The target is a flavin reductase family protein. The site is an exposed stretch of strand together with its neighbouring loops, one of them rich in glycine.

Target sequence: MSGTRVELDQDALANARALRDAFGCFTTGVTVVTALCPEGRKLGFTVNSFASVSLDPPLALICVDLNSFSLQGLEASGAFVVNVLHADQQALARQFVQRDDDRFAGVGLETWGTGAPIIDDCMANFECRISQAFDAGDHRVIVGEILRVRFDPAHEPLVYLQGRFRKVHVDDE

Starting binder, a 72-residue minibinder: GKYLTYEVPNYLIKVHIWLMESGKYWAVRAAVIDKETGEEAYSKEYSWPKDDPNLEQKIQEFIQRVIEKAAQ

The two are predicted to dock like this:
């Protein structure tokens, strides 16, 4: 018997996990957002709420939980990098979910114009300046003006679907 | 931490080596400083477990790669 279809009425929407499972049906990539606090401490945390916003001016957004310990430092820095992970970077994604003091251990980094850390060997990197930020429910929407991009289309993306890391299957030609 | 400076025709390479907060990893940051402007053109950073049997060699190879690229 398949019990896989779930329906949530208004009362059931108070269950945040059930709603999160429903959002998990929408496939996303996986990113690590990185920044440099004004006092020189690196920030990094895994995010799948990255979206393109505009081509002219070039804008993207991320959504950050208002309870995130990284939010204050991220906004004080004024700049961030969205590091789009490729299929073989699952361990990196998990490393940046943790609240470990050494979350950047074993991670190759470089810097560009903002000083925010840029993770080596990603599918793409978007260096951004914060242009707008506003609250929406329990998250802050942060819009960044894209200053510089690097991407490598030879990589396969790391995918997030139904709460799990997945890979894209490409049929033989 | 430990600081080193290298020089090539157009750049200074300022290297910082330090033990990360857990005490388990050594980190190296190499900043490439434009001699004319005094500004950081770019930097590279990596870290290794402190008990890596090839730690010193890996650090030296990392620094050398930055020096060689800056000298081009």
């Amino acid at each position: 018997m398949s019990g896989t279809r779930v329906e949530l009425d208004q009362d059931a929407l108070a269950n945040a996990r059930a709603l999160r499972d429903a959002f998990g049906c929408f496939t996303t990539g996986v990113t690590v957002v990185t920044a440099l606090c004004p006092e020189g401490r690196k920030l990094g945390f895994t995010v799948n709420s990255f979206a393109s916003v505009s081509l002219d001016p070039p804008l993207a957004l991320i959504c950050v939980d208002l309870n995130s310990f990284s939010l204050q430092g991220l906004e004080a820095s004024g700049a961030f990098v969205v590091n789009v992970l490729h299929a073989d970077q699952q361990a990196l994604a998990r490393q940046f979910v943790q609240r470990d003091d050494d979350r950047f251990a074993g991670v190759g980094l470089e810097t560009w114009g903002t000083g925010a850390p840029i993770i080596d060997d990603c599918m793409a990197n978007f260096e951004c300046r914060i242009s707008q930020a506003f609250d929406a429910g329990d998250h802050r929407v942060i819009v960044g003006e894209i200053l510089r991009v690097r991407f490598d289309p030879a990589h396969e993306p790391l995918v997030y679907l139904q709460g799990r890391f997945r890979k894209v299957h490409v049929d033989d030609e | 931490g430990k600081y080193l400076t290298y020089e090539v025709p157009n750049y200074l390479i300022k290297v910082h080596i330090w033990l990360m907060e857990s005490g388990k990893y050594w980190a190296v940051r190499a900043a490439v400083i434009d001699k004319e402007t005094g500004e950081e053109a770019y930097s590279k950073e990596y870290s290794w477990p402190k008990d890596d049997p090839n730690l010193e060699q890996k650090i030296q190879e990392f620094i050398q790669r930055v020096i060689e690229k800056a000298a081009q």

All structures and effects on binding described here are a computer model's estimates, and none has been measured.

The binder's fourth strand initially pairs with the target's Leu109 and Thr111, while a binder loop meets Asp102 and Ala105. Each design modifies the best so far, called the incumbent. Residues numbered up to 72 are the binder's unless stated otherwise, and higher numbers are the target's.

## Design 1

Leucine goes in place of Tyr25, isoleucine in place of Arg29 and arginine in place of Tyr46. Tyr25 rests against Asp102 and Ala105, Arg29 grazes Thr111, and Tyr46 covers Gly106 through Gly108, hydrogen-bonding to the Gly106 backbone.

The design is predicted to bind more weakly. It docks differently, with Leu25 against the target's Asn67 and Ile29 against the target's Arg41 and Phe69. Losing both aromatic rings may unseat the original pose.

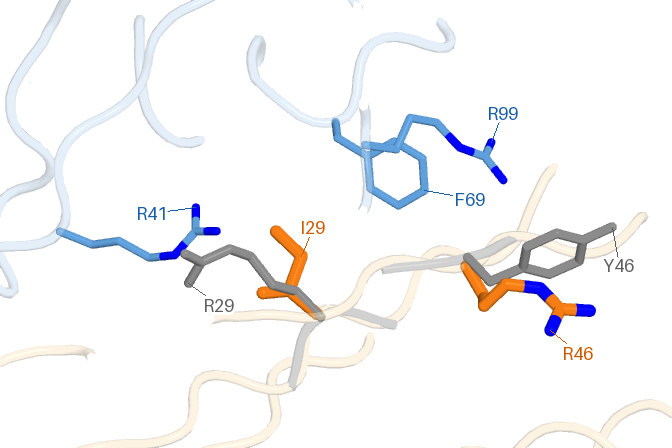
Arginine in place of Tyr46 and isoleucine in place of Arg29 near the target's Arg41, Phe69 and Arg99, with the old binder overlaid on the new pose (old side chains gray, new orange, target residues blue). Each close-up shows one of several predicted models, with close polar atoms joined by dashes; a bond that most other predictions lack is treated as absent in the text.

## Design 2

This design has methionine in place of Ser22, leucine in place of Lys44 and proline in place of Tyr46. Ser22 hydrogen-bonds to Asp102, Lys44 forms a salt bridge with Asp120, and Tyr46 covers the glycine-rich loop.

Predicted binding is far weaker, with no reliable placement of the binder. Two polar contacts are removed, and proline probably distorts the pairing strand.

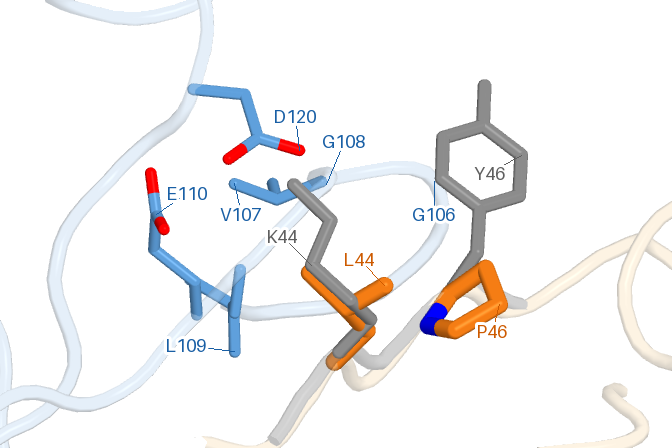
Proline in place of Tyr46 and leucine in place of Lys44, overlaid on the incumbent's pose beside Gly106 through Glu110 and Asp120.

## Design 3

The only substitution is arginine in place of Lys69, a helix residue with no stable target contact.

It is predicted to be helpful, and this design becomes the incumbent. Arg69 forms a salt bridge with Glu110, probably because its longer side chain and broad guanidinium group reach the carboxylate more easily.

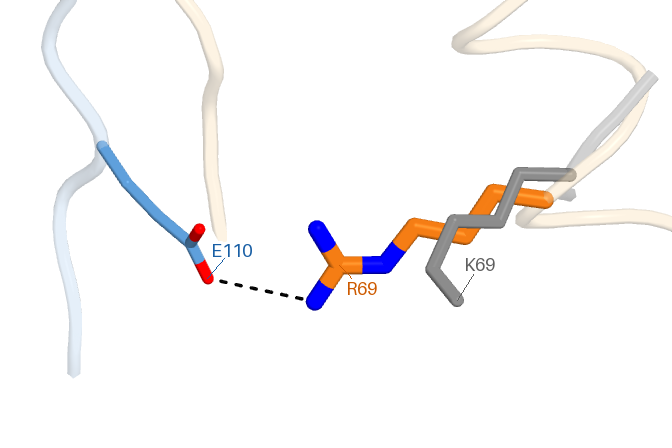
Arginine in place of Lys69, with Glu110.

## Design 4

Arginine goes in place of Glu21, asparagine in place of Ser22 and proline in place of Glu45. Glu21 lies near the similarly charged Asp101, and Ser22 bonds to Asp102. Glu45 bridges to the target's Lys42 and pairs with the Leu109 backbone.

The combination is predicted to be very harmful, and no dependable pose emerges. Proline lacks both the charge and the backbone NH used in strand pairing, making it a likely contributor.

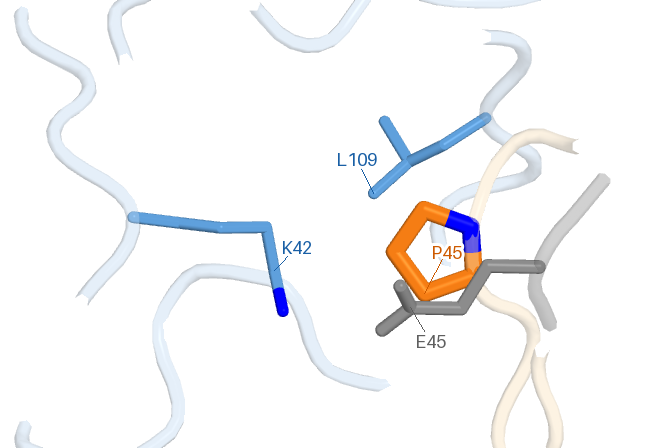
Proline in place of Glu45, overlaid on the incumbent's pose beside the target's Lys42 and Leu109.

## Design 5

Isoleucine sits in place of Glu45, the partner of the target's Lys42, and valine in place of Ser47, which hydrogen-bonds to the Gly106 backbone.

This design is predicted to bind much more weakly, and its position is uncertain. Both new residues suit strands, but neither side chain can supply the lost polar bonds.

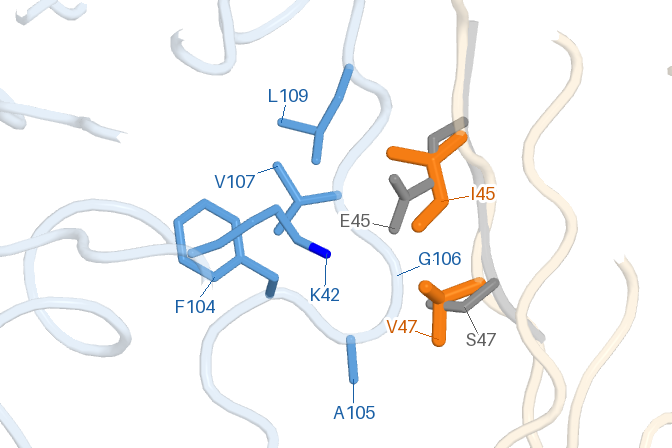
Isoleucine in place of Glu45 and valine in place of Ser47, overlaid on the incumbent's pose near the target's Lys42, Gly106 and Leu109.

## Design 6

Tryptophan goes in place of Met20, which lies against Asp102 and Ala105, and histidine in place of Tyr46, which covers Gly106 through Gly108.

The design is predicted to bind more tightly and takes over as incumbent. Trp20 keeps methionine's contacts and adds Phe104, while His46 settles against Gly108 and hydrogen-bonds to its backbone. Flat rings plausibly suit this loop's exposed backbone, though either substitution could account for the gain.

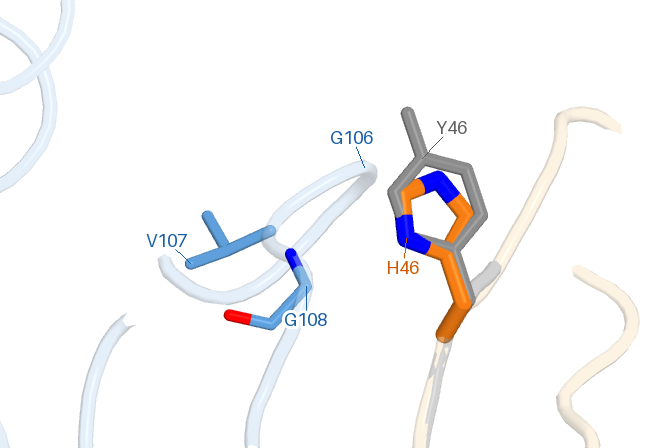
Histidine in place of Tyr46, with Gly106, Val107 and Gly108.

## Design 7

Here proline stands in place of Glu21, and alanine in place of both Val28 and Ser43. The first two have no lasting target contact in the incumbent. Ser43 bonds to Thr111 through both backbone and side chain.

Together they are predicted to be helpful, giving a new incumbent. Ala43 retains the backbone pairing, and Arg29 now hydrogen-bonds to Thr111. Pro21 and Ala28 make no steady contacts, so any contribution is probably indirect, such as proline stiffening the loop.

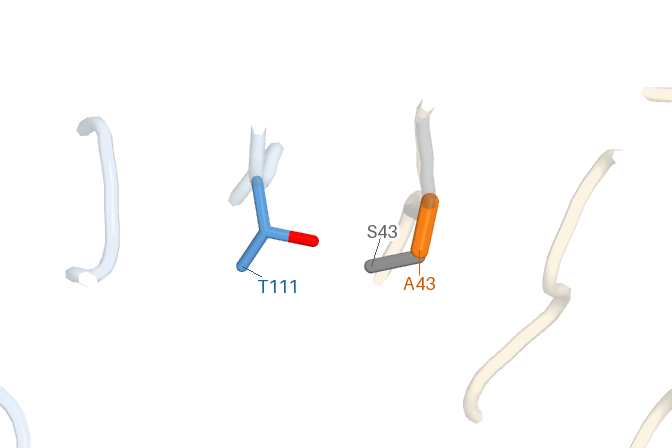
Alanine in place of Ser43, with Thr111.

## Design 8

Threonine goes in place of Tyr25, methionine in place of Tyr42 and tyrosine in place of Arg69. Tyr25 contacts Asp102 and Ala105, Tyr42 skims Glu110 through Trp112, and Arg69 bridges to Glu110.

Much weaker binding is predicted. Thr25 only brushes Ala105, Tyr69 holds no contact, and Lys44 ends up near the like charge of Arg150. Met42 leans on Glu110, apparently without making up for these losses.

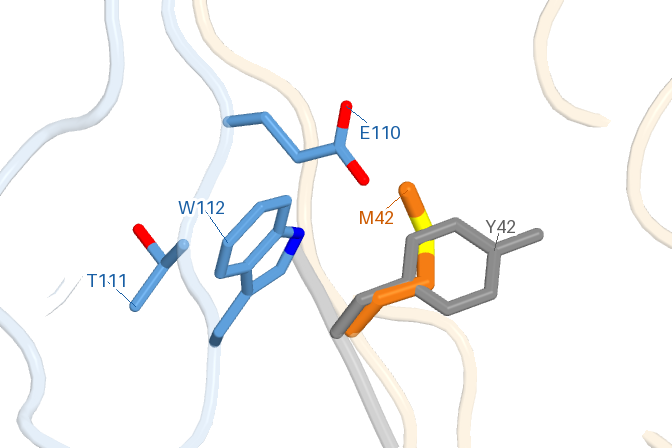
Methionine in place of Tyr42, with Glu110, Thr111 and Trp112.

## Design 9

This design carries tyrosine in place of Arg29, leucine in place of Glu40 and serine in place of Ala43. All three old residues meet Thr111, through a hydrogen bond, a light touch and backbone pairing respectively.

The set is predicted to be harmful. Ser43 regains its side-chain bond and Leu40 still grazes Thr111, but Tyr29 loses contact. Serine's bond may be a poor exchange for arginine's.

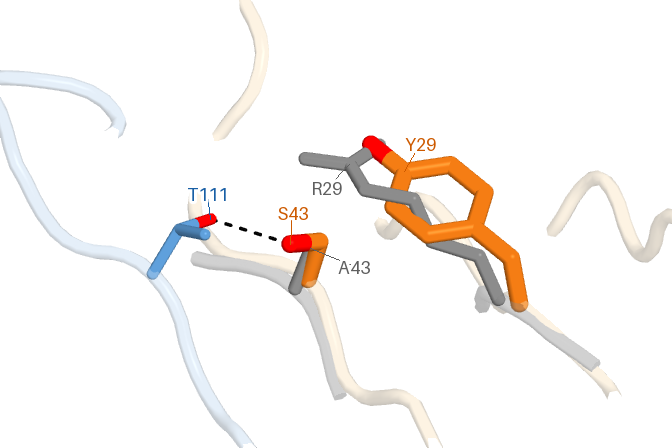
Serine in place of Ala43 and tyrosine in place of Arg29, with Thr111.

## Design 10

Lysine goes in place of Arg29, histidine in place of Tyr42 and arginine in place of Ala43. The old residues cluster around Thr111, where Arg29 and Ala43 make hydrogen bonds.

The result is predicted to bind far more weakly. Backbone pairing survives and His42 brushes Thr111, but Lys29 makes no stable contact and Arg69 loses Glu110. Positive charge alone seems insufficient at position 29.

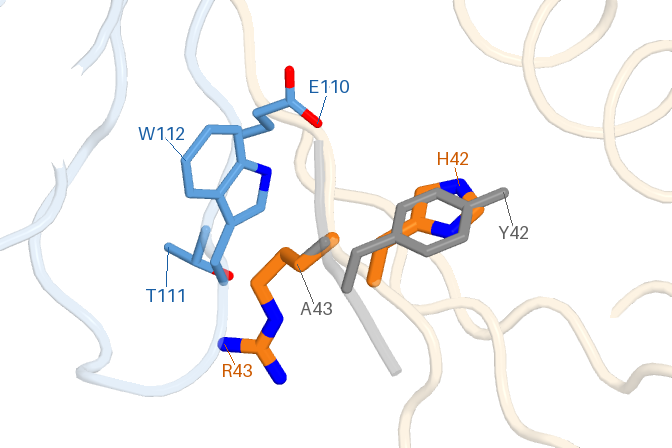
Arginine in place of Ala43 and histidine in place of Tyr42, with Glu110, Thr111 and Trp112.

## Design 11

Aspartate goes in place of Glu45, which contacts Leu109 and bridges to the target's Lys42.

This single substitution is predicted to be harmful. Asp45 keeps the Leu109 contacts, but the salt bridge disappears, as does Arg29's bond to Thr111. The charge is unchanged, so the side chain is probably one methylene too short.

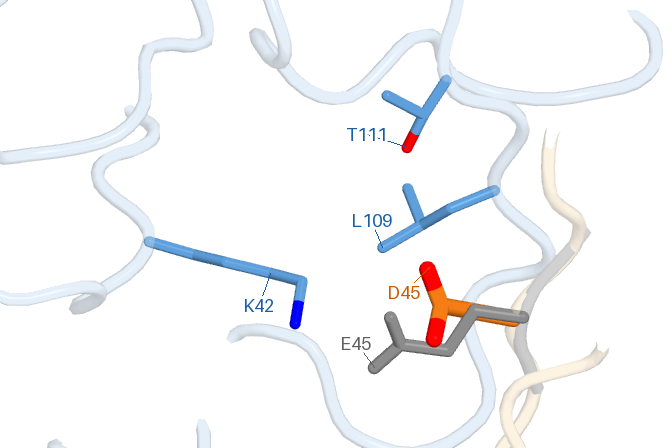
Aspartate in place of Glu45, with the target's Lys42, Leu109 and Thr111.

## Design 12

The substitutions are threonine in place of Arg29, tyrosine in place of Ala43 and leucine in place of His46. Arg29 and Ala43 bond to Thr111, and His46 lies against Gly108.

Binding is predicted to weaken greatly. Tyr43 keeps the pairing and adds contact with Thr111, but Thr29 makes none and Leu46 only skims the loop. Branched leucine may fit over glycines less well than a ring.

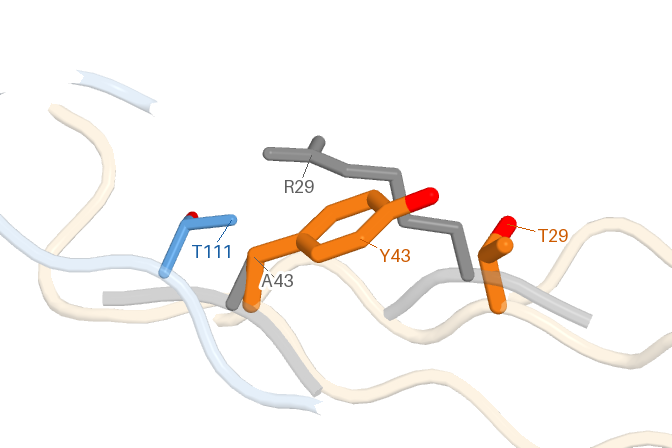
Tyrosine in place of Ala43 and threonine in place of Arg29, with Thr111.

## Design 13

Arginine goes in place of Tyr25, methionine in place of Lys44 and valine in place of Ser47. Tyr25 contacts Asp102 and Ala105, Lys44 now bridges to both Glu110 and Asp120, and Ser47 bonds to Gly106.

The design is predicted to bind far more weakly and cannot be placed with confidence. Three separate anchors change at once, so no single cause can be identified.

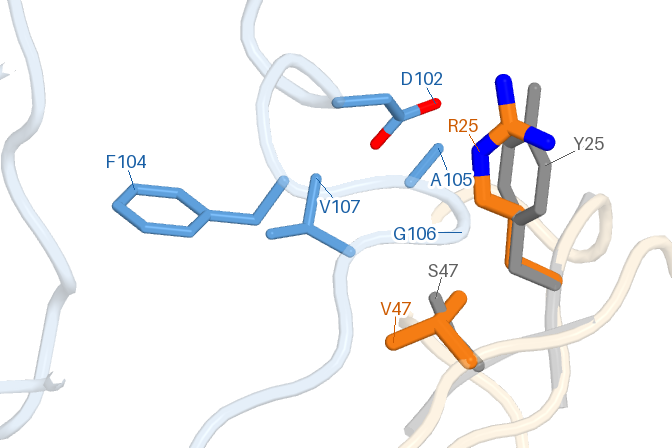
Valine in place of Ser47 and arginine in place of Tyr25, overlaid on the incumbent's pose near Asp102, Ala105 and Gly106.

## Design 14

Threonine stands in place of Tyr42, which skims Glu110 through Trp112, and histidine in place of Ser47, the partner of Gly106.

The pair is predicted to be very harmful. Thr42 bonds to the Thr111 backbone and His47 to those of Phe104 and Val107, yet Arg29 and Arg69 both lose their partners. The new bonds may come at the cost of shifting the interface.

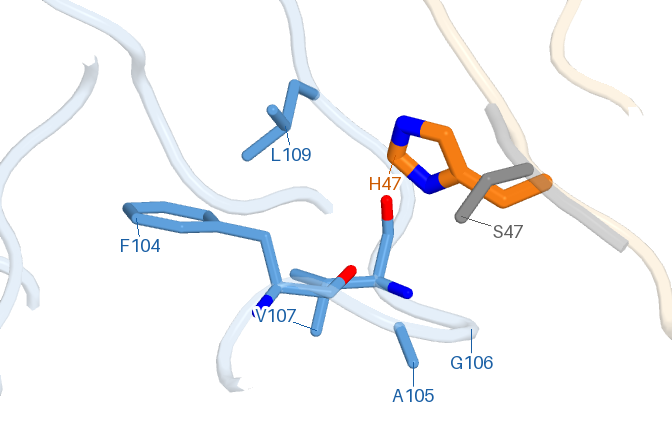
Histidine in place of Ser47, with Phe104 through Val107 and Leu109.

## Design 15

Isoleucine goes in place of Arg29, which bonds to Thr111, and alanine in place of Arg69, which bridges to Glu110.

Predicted binding drops sharply. Neither new residue maintains a target contact, consistent with these positions needing long, polar side chains.

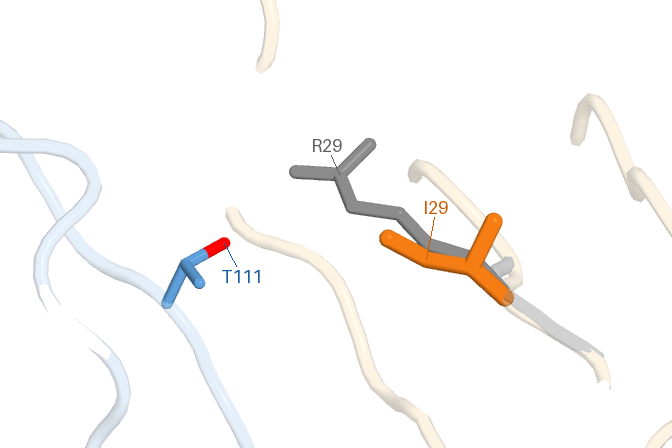
Isoleucine in place of Arg29, with Thr111.

## Design 16

This design has methionine in place of Trp20, isoleucine in place of Lys24 and arginine in place of Tyr42. Trp20 covers Asp102, Phe104 and Ala105, while Lys24 grazes Asp102 and Tyr42 skims the target strand.

It is predicted to bind much more weakly. Met20 misses Phe104, Ile24 has no steady partner, and Arg42 only brushes Thr111. Ser22 and Ala43 gain backbone bonds, but Arg29 and Arg69 lose their contacts. Tyr42 may help position those two arginines.

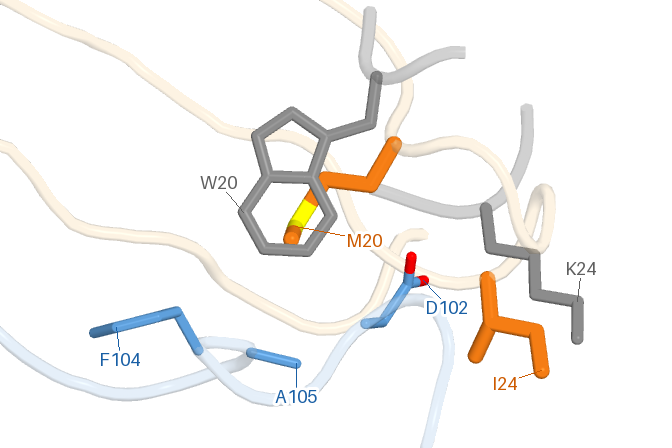
Methionine in place of Trp20 and isoleucine in place of Lys24, with Asp102, Phe104 and Ala105.

## Design 17

Arginine goes in place of both Lys24 and Tyr42, which touch the target lightly, and methionine in place of Glu45, which bridges to the target's Lys42.

These substitutions are predicted to be severely harmful, leaving no trustworthy pose. Methionine has length but no charge, so the missing salt bridge is one likely cause.

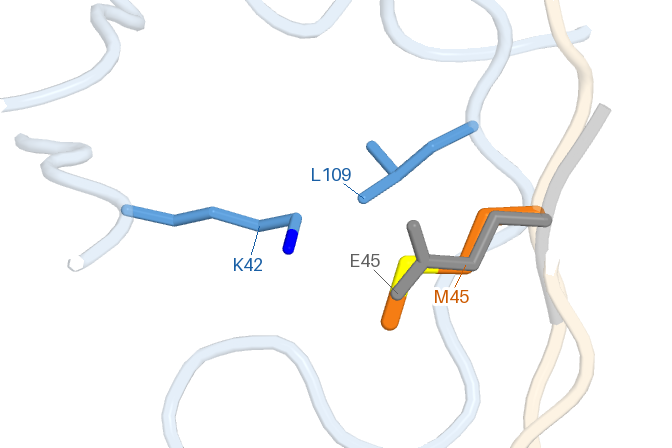
Methionine in place of Glu45, overlaid on the incumbent's pose beside the target's Lys42 and Leu109.

## Design 18

Arginine sits in place of Lys24, which grazes Asp102, and tyrosine in place of Arg29, which bonds to Thr111.

The design is predicted to bind more weakly. Arg24 forms salt bridges with Asp100 and Asp102, but Tyr29 merely brushes Thr111. The lost hydrogen bond may outweigh the new bridges, although arginine at position 24 is never tested alone.

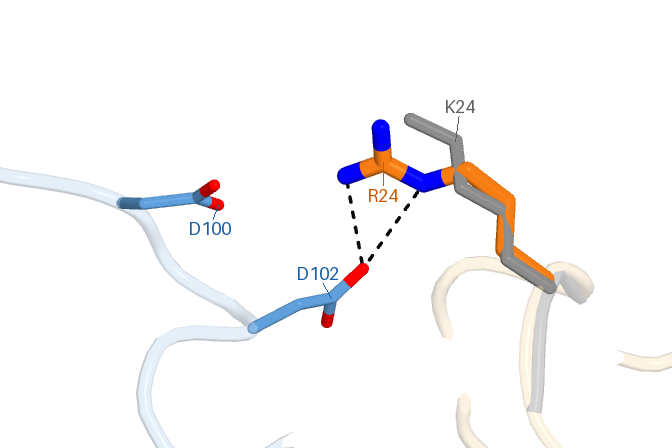
Arginine in place of Lys24, with Asp100 and Asp102.

## What the predictions favor

Design 7 is the best overall, predicted to bind far more tightly than the start through a confidently modelled interface. It carries Trp20, Pro21, Ala28, Ala43, His46 and Arg69.

Final sequence: GKYLTYEVPNYLIKVHIWLWPSGKYWAARAAVIDKETGEEAYAKEHSWPKDDPNLEQKIQEFIQRVIERAAQ

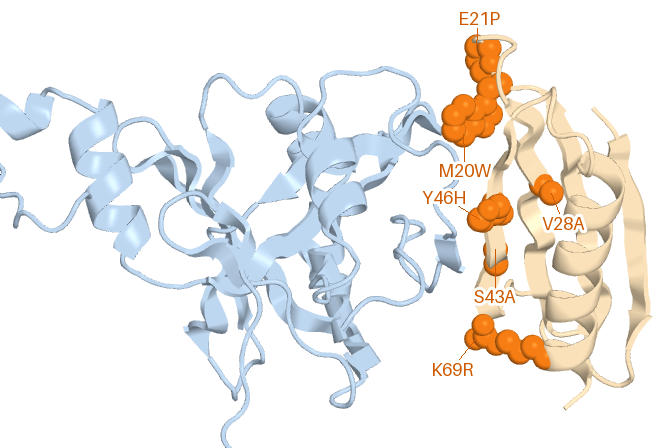
The whole final complex, with the target pale blue, the binder pale orange and side chains that differ from the start as orange spheres.

The predictions favor an unbroken strand whose positions 43 and 45 pair with Thr111 and Leu109, flanked by complementary charges. Glutamate at 45 reaches the target's Lys42, lysine at 44 meets Glu110 and Asp120, and arginine at 69 also engages Glu110. Only positions 45 and 69 are tested singly, and both prefer the longer charged side chain tried.

Against the target's loop, the favored residues are rings at 20, 25 and 46 and small hydrogen-bonding serines at 22 and 47. Near Thr111 they are arginine at 29, tyrosine at 42 and alanine at 43. The predictions argue against proline in the pairing strand, hydrophobic replacements for the polar anchors, and new contacts gained at the expense of Arg29 or Arg69.